Editing a nanobody against a plasmid stabilization protein

The target is a plasmid stabilization protein from Piscirickettsiaceae.

Target sequence: MKIIYTKQAQIQLKEVKAFIAKDNPRAAKTHLLQIKSKIELLADLPFIGQINPILNKQSVRDWVVLGYKVIYKVSENQLVILAIYKNIDFDDSTLAENL

Starting nanobody, numbered sequentially along the chain: QVQLVESGGGLVQAGGSLRLSCAASGNDFIPLSMGWYRQTPGSQRELVATIRVGPFGFAGNTNYVDSVKGRFTISGDNAKNTVYLQMSSLKPEDTAVYYCNLEALDIDEVEEYDYWGQGTQVTVSS

In silico complex, binder last:
């Protein structure tokens, strides 16, 4: 299954890298690569993310990756990464379940 | 379906302040940016201020037209999908209809669209 990033998701990844670089410049590239590597696992397990509770569509899923929520849409032959947000700390109590 | 609800306009004397708000609602879109445009009769809509929805919400990704820099501040409330325009040191030339704009990703087509509020009148008397 092909993974496609929207223009928004590409910009958001660059913004995540920039944010990490402010606190830990040497780790920023490595963290971004780790985030992307985990996103690519969705090609094998497209429905592993939970249904997005706001958008509430079977094909639109949330995948929490290294503290970031990846919102994606599953189509017949492709998986589209729609947006990437920092996961809210309030939800961190379920982190072990997402790993 | 996307709805934008604007509030906070009105009449104010020069040097005064107003705060506009715009709440976005609906469940078939991902917000990309929100902002304010203004228009006087016979003119095209002019950008006033925008704020991008980044991975950390409405944090710090702002843009302003030069004529309002230092006087207007755009901000957002991530939990409410709401943006605010704090307008200070208002001038008669700020008189216009102010329109909320939402740039959003439509989930069904995965395409970007602009949505507009109905507009709120701001009148600055000398």
């Amino acid at each position: 299954m092909k993974i496609i990033y929207t223009k928004q998701a590409q910009i958001q990844l660059k913004e995540v890298k920039a944010f990490i670089a402010k606190d830990n410049p040497r780790a920023a590239k490595t963290h971004l690569l780790q985030i992307k590597s985990k996103i690519e696992l969705l090609a094998d397990l497209p429905f592993i993310g939970q249904i997005n509770p706001i958008l509430n569509k079977q094909s639109v899923r949330d995948w929490v990756v290294l503290g970031y929520k990846v919102i994606y849409k599953v189509s017949e032959n492709q998986l589209v990464i729609l947006a990437i947000y920092k996961n809210i700390d309030f939800d961190d109590s379920t982190l072990a379940e997402n790993l | 379906q996307v709805q934008l609800v604007e509030s906070g306009g009105g009449l104010v004397q020069a040097g005064g302040s107003l705060r506009l708000s715009c709440a976005a609602s609906g469940n078939d879109f991902i917000p990309l940016s929100m902002g304010w445009y203004r228009q006087t009769p016979g003119s095209q809509r002019e950008l006033v201020a925008t704020i991008r929805v980044g991975p950390f919400g409405f944090a710090g990704n702002t843009n302003y037209v030069d004529s309002v820099k230092g006087r207007f501040t755009i901000s957002g409330d991530n939990a409410k999908n709401t943006v605010y325009l704090q307008m200070s040191s208002l001038k008669p030339e700020d008189t216009a209809v102010y329109y909320c704009n939402l740039e959003a990703l439509d989930i069904d087509e995965v395409e970007e669209y602009d949505y507009w509020g109905q507009g709120t009148q701001v009148t600055v008397s000398s």

Every structure and binding verdict here comes from computation, with nothing measured in a lab.

Step 1. R52P changes a CDR2 arginine that forms a hydrogen bond with target Gln8 and a salt bridge with Glu15, both helical residues. Would this variant lose grip relative to the baseline, our best design so far? Prediction: yes, its grip would loosen sharply. No reliable pose emerges. Proline can make neither side-chain interaction and restricts the backbone, so either effect could be responsible.

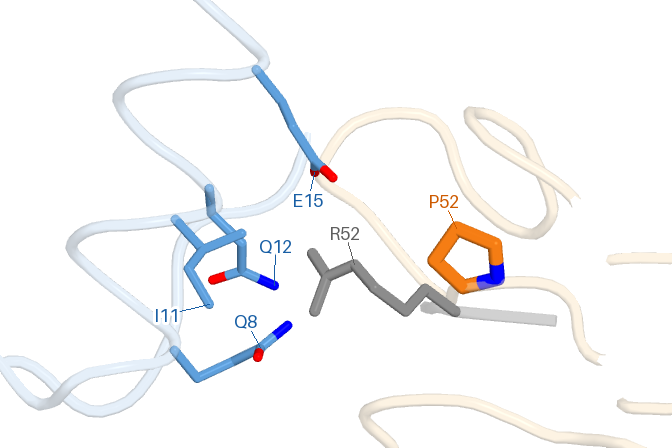
R52P beside target Gln8 and Glu15, with the old side chain in gray, the new one in orange and target residues in blue. Only one of the repeated predictions is pictured each time, with dashes for its possible hydrogen bonds; the text counts only contacts that most of the models share.

Step 2. In CDR3, Leu105 rests against Leu82 on a target strand. Does L105G leave binding intact? Prediction: no, it badly impairs binding. The model cannot place the nanobody with confidence. Glycine removes the hydrophobic side chain and makes the loop more flexible, which suggests that this leucine matters for covering Leu82 or for holding CDR3 in shape.

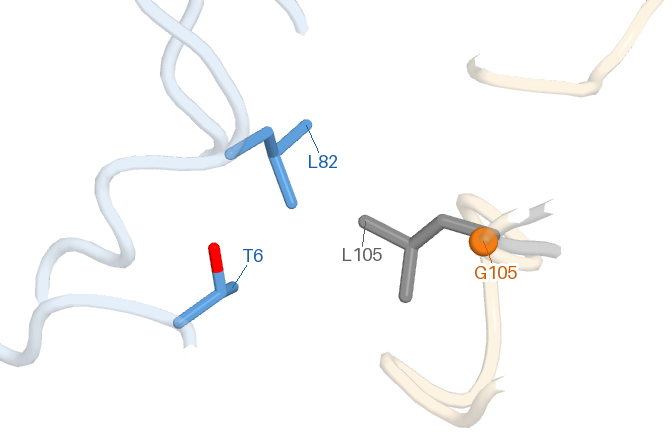
L105G near target Thr6 and Leu82.

Step 3. P55W+I107S edits two loops. CDR2's Pro55 lies against target Gln12, Glu15 and Val16, and its backbone hydrogen-bonds to that of Lys86. CDR3's Ile107 contacts target Leu55 and Lys57, with a backbone hydrogen bond to Lys73. True or false: this variant binds less tightly than the baseline. Prediction: true, far less tightly. Its position on the target is uncertain. Tryptophan may crowd the helix, or serine may give up too much nonpolar contact.

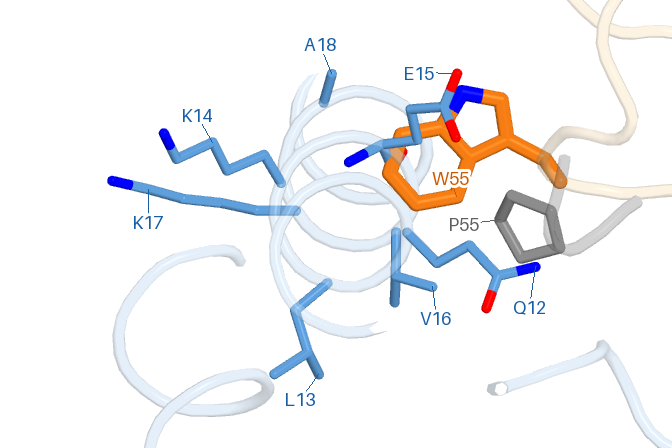
P55W overlaid on the earlier pose, near target Gln12, Glu15 and Val16.

Step 4. F29L+R52Y+D108T alters CDR1's Phe29, which grazes target Leu55, along with Arg52, the partner of target Gln8 and Glu15. It also replaces CDR3's Asp108, which has a salt bridge to target Lys57 and a backbone hydrogen bond to Lys73. Keep or toss? Prediction: toss; binding gets much worse. No convincing complex forms. Losing the charge pairs is a plausible cause, though the blame cannot be divided among the edits.

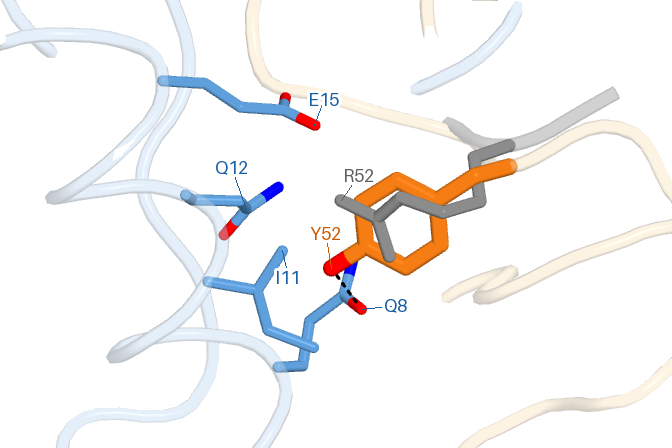
R52Y near target Gln8, Gln12 and Glu15.

Step 5. R52E+V110L reverses the charge facing target Glu15 and enlarges a CDR3 valine that touches target Leu82. If built, would it beat the baseline? Prediction: probably not; it would fall far short. The model finds no dependable pose. A glutamate would be expected to repel Glu15, but the larger leucine could also contribute.

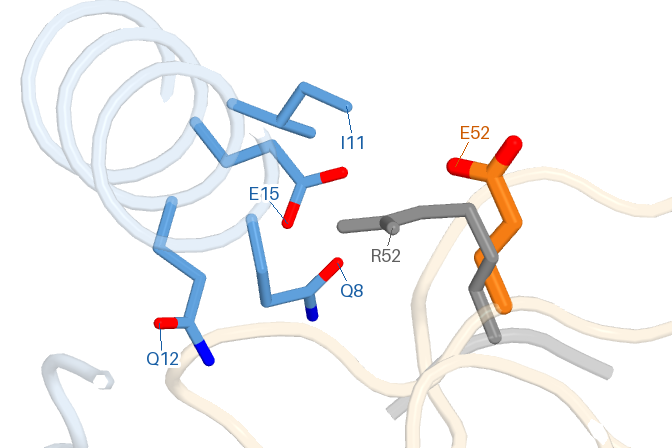
R52E near target Gln8 and Glu15.

Step 6. N27L+F29Y+D108N changes CDR1's Asn27, which brushes target Ile54 and Leu55, and Phe29, which brushes Leu55. It also neutralizes Asp108, the salt-bridge partner of target Lys57. Would the nanobody lose grip? Prediction: yes, a great deal. No clear binding mode remains. Asparagine has aspartate's shape without its charge, making the lost salt bridge a suspect, although the CDR1 edits cannot be cleared.

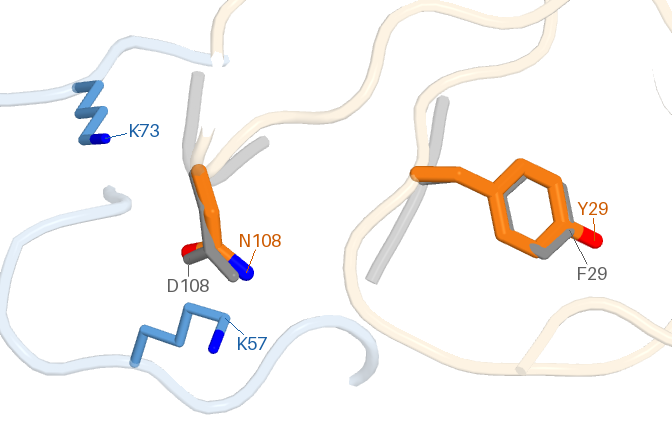
D108N and F29Y overlaid on the earlier pose, with target Lys57 and Lys73.

Step 7. F29L+L105G shrinks Phe29, at the edge of target Leu55, and strips away the Leu105 side chain that meets target Leu82. Does binding stay intact? Prediction: no, it suffers heavily. The placement is unreliable. L105G did the same alone, so we learn little about F29L except that it offers no rescue.

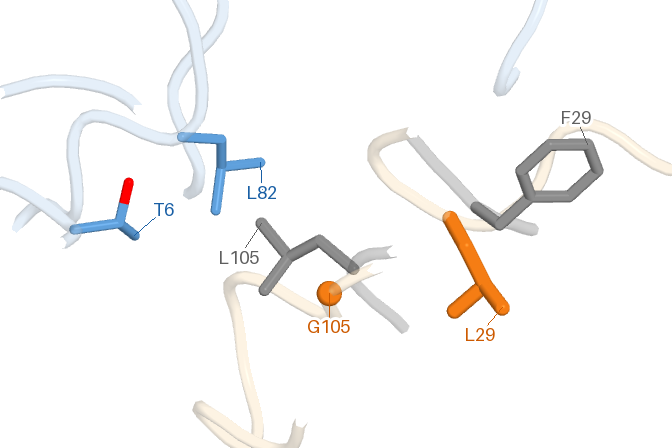
F29L and L105G overlaid on the earlier pose, with target Thr6 and Leu82.

Step 8. D28Y+I30W puts large aromatics into CDR1. Asp28 forms a salt bridge with target Lys57, and Ile30 nestles among target Leu55, Leu82 and Ala83. True or false: the variant binds less tightly than the baseline. Prediction: true, by a wide margin. The model settles on no trustworthy pose. Tryptophan may be too big for the space isoleucine fills, and tyrosine adds further bulk nearby.

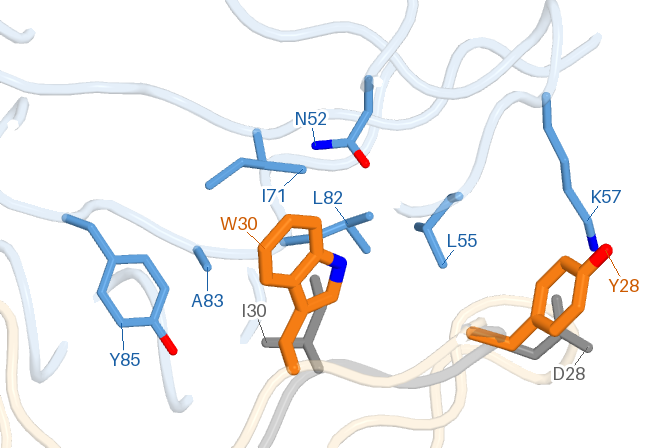
I30W and D28Y among target Leu55, Lys57, Leu82 and Ala83.

Step 9. L32I swaps a CDR1 leucine lying against target Gln8 for its isomer. Keep or toss? Prediction: keep; binding improves. Ile32 still lies against Gln8, so the contacts do not explain the gain. Branching closer to the backbone might steady the loop. This variant becomes the baseline.

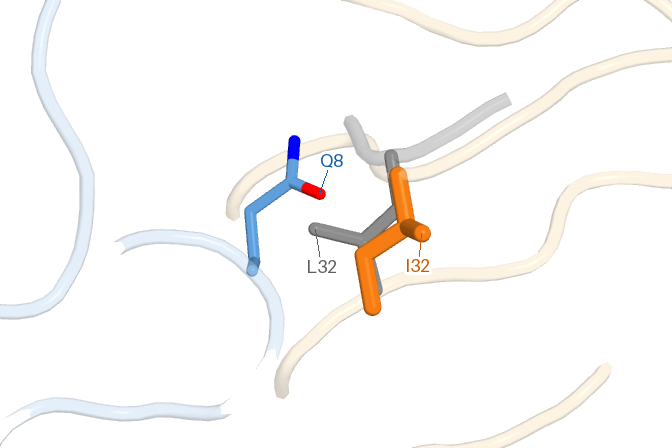
L32I beside target Gln8.

Step 10. I32R+V53N replaces that isoleucine next to target Gln8, plus a CDR2 valine with a backbone hydrogen bond to the same glutamine. Would it outdo the baseline? Prediction: probably not; it would fall short. Arg32 still touches Gln8, while Asn53 hydrogen-bonds to target Tyr85 and, through the backbone, Gln12. The nanobody's Pro31 gains a backbone hydrogen bond to Gln8, but Arg52 loses its bond there. The extra polar groups may not repay the cost of shedding their water.

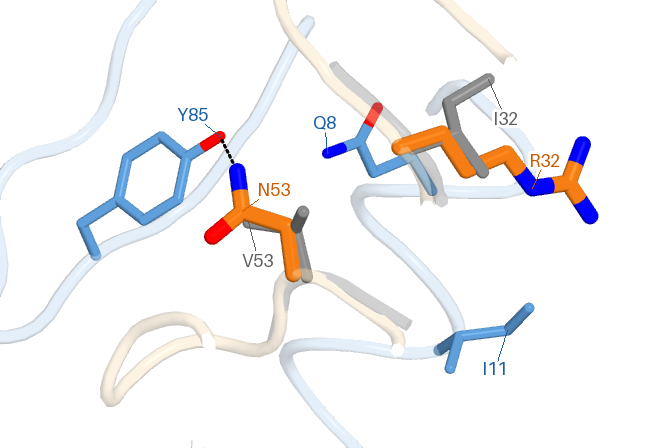
V53N and I32R with target Gln8, Ile11 and Tyr85.

Step 11. D28S+I107V shortens two side chains. In the current baseline, Asp28 only skims target Leu55 and Lys57, while Ile107 leans on both and has its backbone hydrogen bond to Lys73. Would this variant lose grip? Prediction: no, its grip would tighten. Ser28 just skims Leu55. Val107 keeps the isoleucine's contacts and adds target Leu82, perhaps because a smaller hydrophobic group seats more closely. Neither edit is tested alone, and both join the baseline.

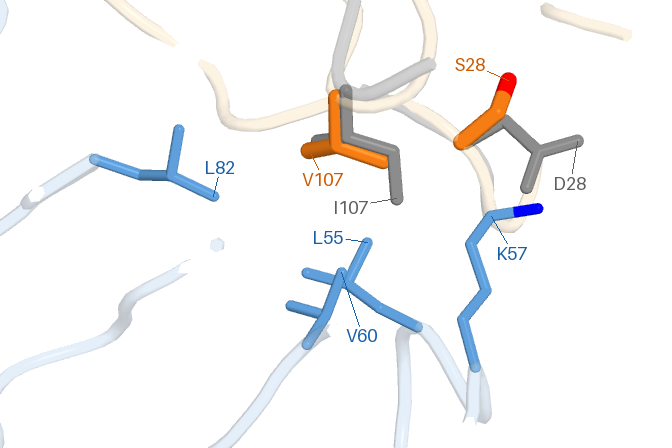
I107V and D28S with target Leu55, Lys57, Val60 and Leu82.

Step 12. I30P+P55G+D108E touches all three CDRs. Ile30 now contacts target Leu55, Leu82, Ala83 and Tyr85; Pro55 sits along target Gln12, Glu15 and Val16; and Asp108 pairs with target Lys57. Does binding survive intact? Prediction: no, it is severely impaired. No credible pose appears. Proline may distort CDR1, glycine may slacken CDR2, and glutamate may hold its charge too far out.

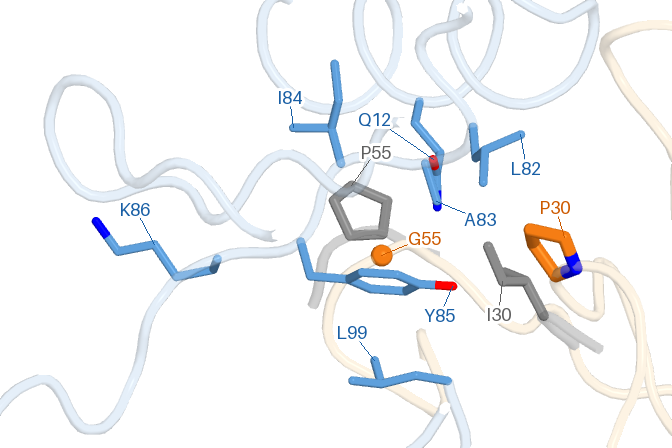
P55G and I30P overlaid on the earlier pose, near target Gln12, Leu82, Tyr85 and Lys86.

Step 13. N27M+I32L+F56Y changes Asn27, on the fringe of target Ile54, Leu55 and Lys57, and restores leucine beside target Gln8. It also adds a hydroxyl to CDR2's Phe56, which contacts target Val16, Phe19, Tyr68 and Lys86. True or false: binding is weaker than the baseline's. Prediction: true, it is weaker. Met27 stays peripheral, Leu32 still meets Gln8, and Tyr56 keeps its neighbors while hydrogen-bonding to Tyr68. At target Gln8, the nanobody's Val53 gains a backbone hydrogen bond and Glu112 loses a hydrogen bond. Undoing step 9 may account for part of the decline.

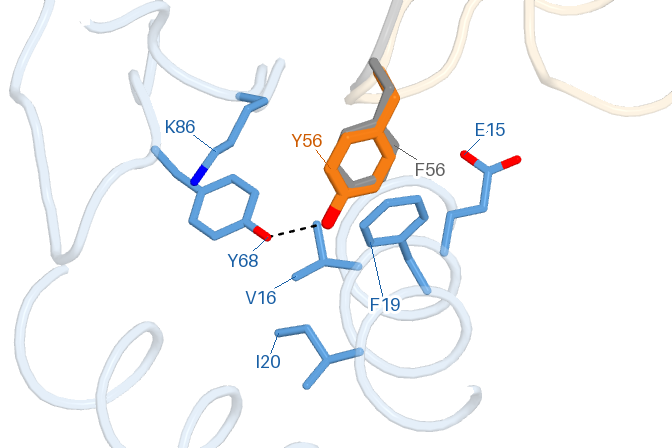
F56Y among target Val16, Phe19, Tyr68 and Lys86.

Step 14. F29I+P55D replaces Phe29, in light contact with target Leu55 and Leu99, and puts an acid where Pro55 meets target Gln12, Glu15 and Val16. Keep or toss? Prediction: toss; binding worsens greatly. The nanobody shifts, leaving Ile29 without a steady partner and Asp55 merely grazing target Lys7. Ile30 parts from target Ala83, Arg52 loses its hydrogen bond to target Gln8, and Phe56 leaves target Val16. Repulsion from Glu15 may disfavor the old pose.

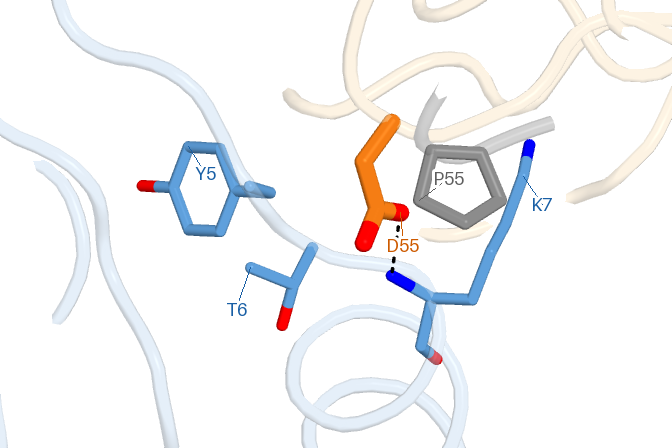
P55D near target Tyr5, Thr6 and Lys7, with the earlier binder overlaid on the variant's pose.

Step 15. P55D now comes alone, replacing the proline that lines the target helix and shares a backbone hydrogen bond with target Lys86. Would it beat the baseline? Prediction: probably not; it would trail far behind. The pose is unresolved. In this CDR2, aspartate is enough to do the damage, plausibly by trading a rigid nonpolar ring for a negative charge near Glu15.

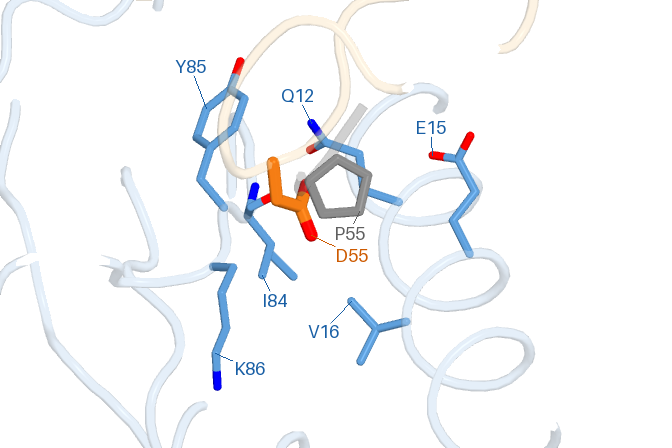
P55D overlaid on the earlier pose, near target Gln12, Glu15, Val16 and Lys86.

Step 16. G54I+P55D+G57R rewrites more of CDR2. Gly54 lightly touches target Gln12, Glu15 and Tyr85, Pro55 lies along the helix, and Gly57 has no steady partner. Would the nanobody lose grip? Prediction: no, its grip would tighten. The pose shifts. The nanobody's Ile54 and Asp55 both meet target Tyr85, Asp55 forms a salt bridge with target Lys69, and Arg57 brushes target Ile88. Phe56 moves from target Val16 to target Ile54 and Leu55, Ile30 trades target Ala83 for Ile71, and Arg52 loses its bond to target Gln8. Replacing the glycines apparently supports an arrangement that gives the aspartate a positive partner. All three edits enter the baseline.

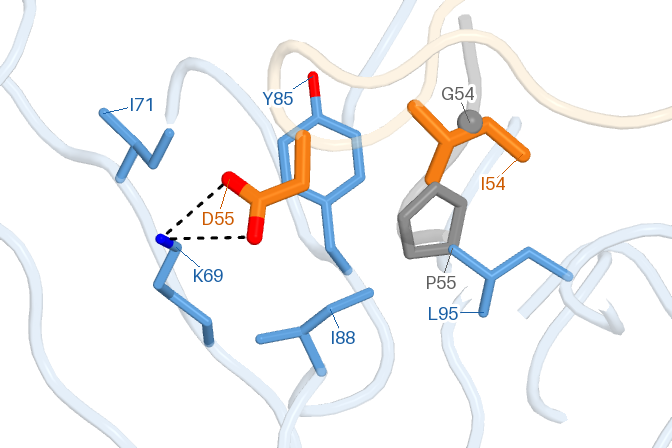
P55D and G54I with target Lys69, Ile71 and Tyr85, the earlier binder overlaid on the variant's pose.

Step 17. I54L+R57L changes the isoleucine against target Tyr85 and the arginine near target Ile88. Is binding left intact? Prediction: no, it is greatly impaired. The pose moves again, with the nanobody's Leu54 lacking any steady contact and its Leu57 landing on target Phe19. The baseline arrangement may depend on isoleucine's shape, arginine's charge or both.

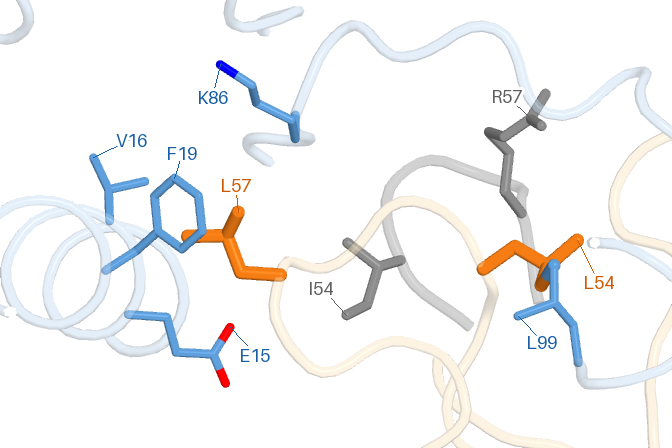
R57L and I54L with target Glu15, Val16 and Phe19, the earlier binder overlaid on the variant's pose.

Step 18. I30N+R52K+R57S replaces Ile30, set among target Leu55, Ile71 and Leu82; Arg52, paired with target Glu15; and Arg57, near target Ile88. True or false: this variant binds less tightly than the baseline. Prediction: true, much less tightly. The model gives no firm placement. Asparagine is a poor chemical match for that hydrophobic patch, though either arginine could also be missed.

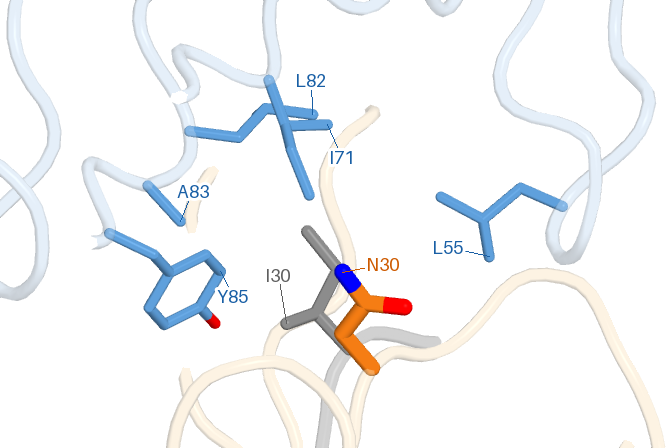
I30N overlaid on the earlier pose, with target Leu55, Ile71 and Leu82.

The best design is the one from step 16, carrying D28S+L32I+G54I+P55D+G57R+I107V. It has a confidently modelled interface and is predicted to bind far better than the start.

Final sequence: QVQLVESGGGLVQAGGSLRLSCAASGNSFIPISMGWYRQTPGSQRELVATIRVIDFRFAGNTNYVDSVKGRFTISGDNAKNTVYLQMSSLKPEDTAVYYCNLEALDVDEVEEYDYWGQGTQVTVSS

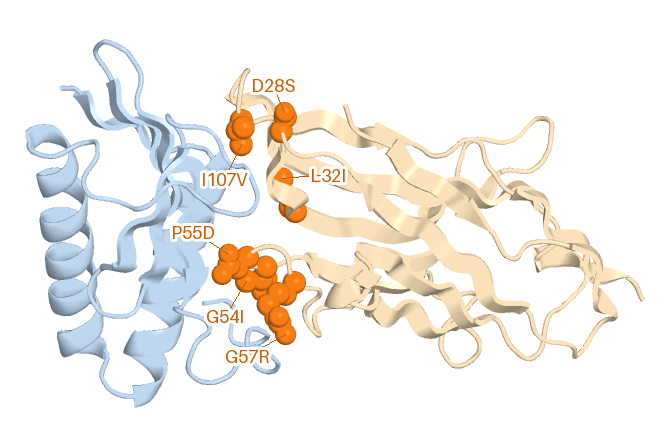
The final complex, with the target in pale blue, the nanobody in pale orange and side chains that differ from the start as orange spheres.

What does this target want? The predictions favor medium-sized aliphatic side chains over its hydrophobic surface. The nanobody's Ile30 covers target Leu55, Ile71 and Leu82, while Leu105, Val107 and Val110 gather around Leu82. At target Gln8, isoleucine is preferred to leucine in nanobody position 32, and Glu112 supplies a hydrogen bond.

They also favor matched charges: Arg52 to target Glu15, Asp55 to target Lys69 and Asp108 to target Lys57, with backbone hydrogen bonds from positions 107 and 108 to target Lys73. CDR2 is best treated as a unit. Asp55 is favored only in the company of Ile54 and Arg57, in a pose that puts the nanobody's Ile54 against target Tyr85 and Phe56 against target Ile54 and Leu55.

The predictions argue against glycine at nanobody position 105, proline at 52 and aspartate at 55 without its supporting edits. Every other replacement of Ile30, Arg52 or Asp108 also fares poorly, though always alongside other edits, so those cautions are less certain. New hydrogen bonds do not guarantee better predicted binding, and even a swap between isomers deserves a test.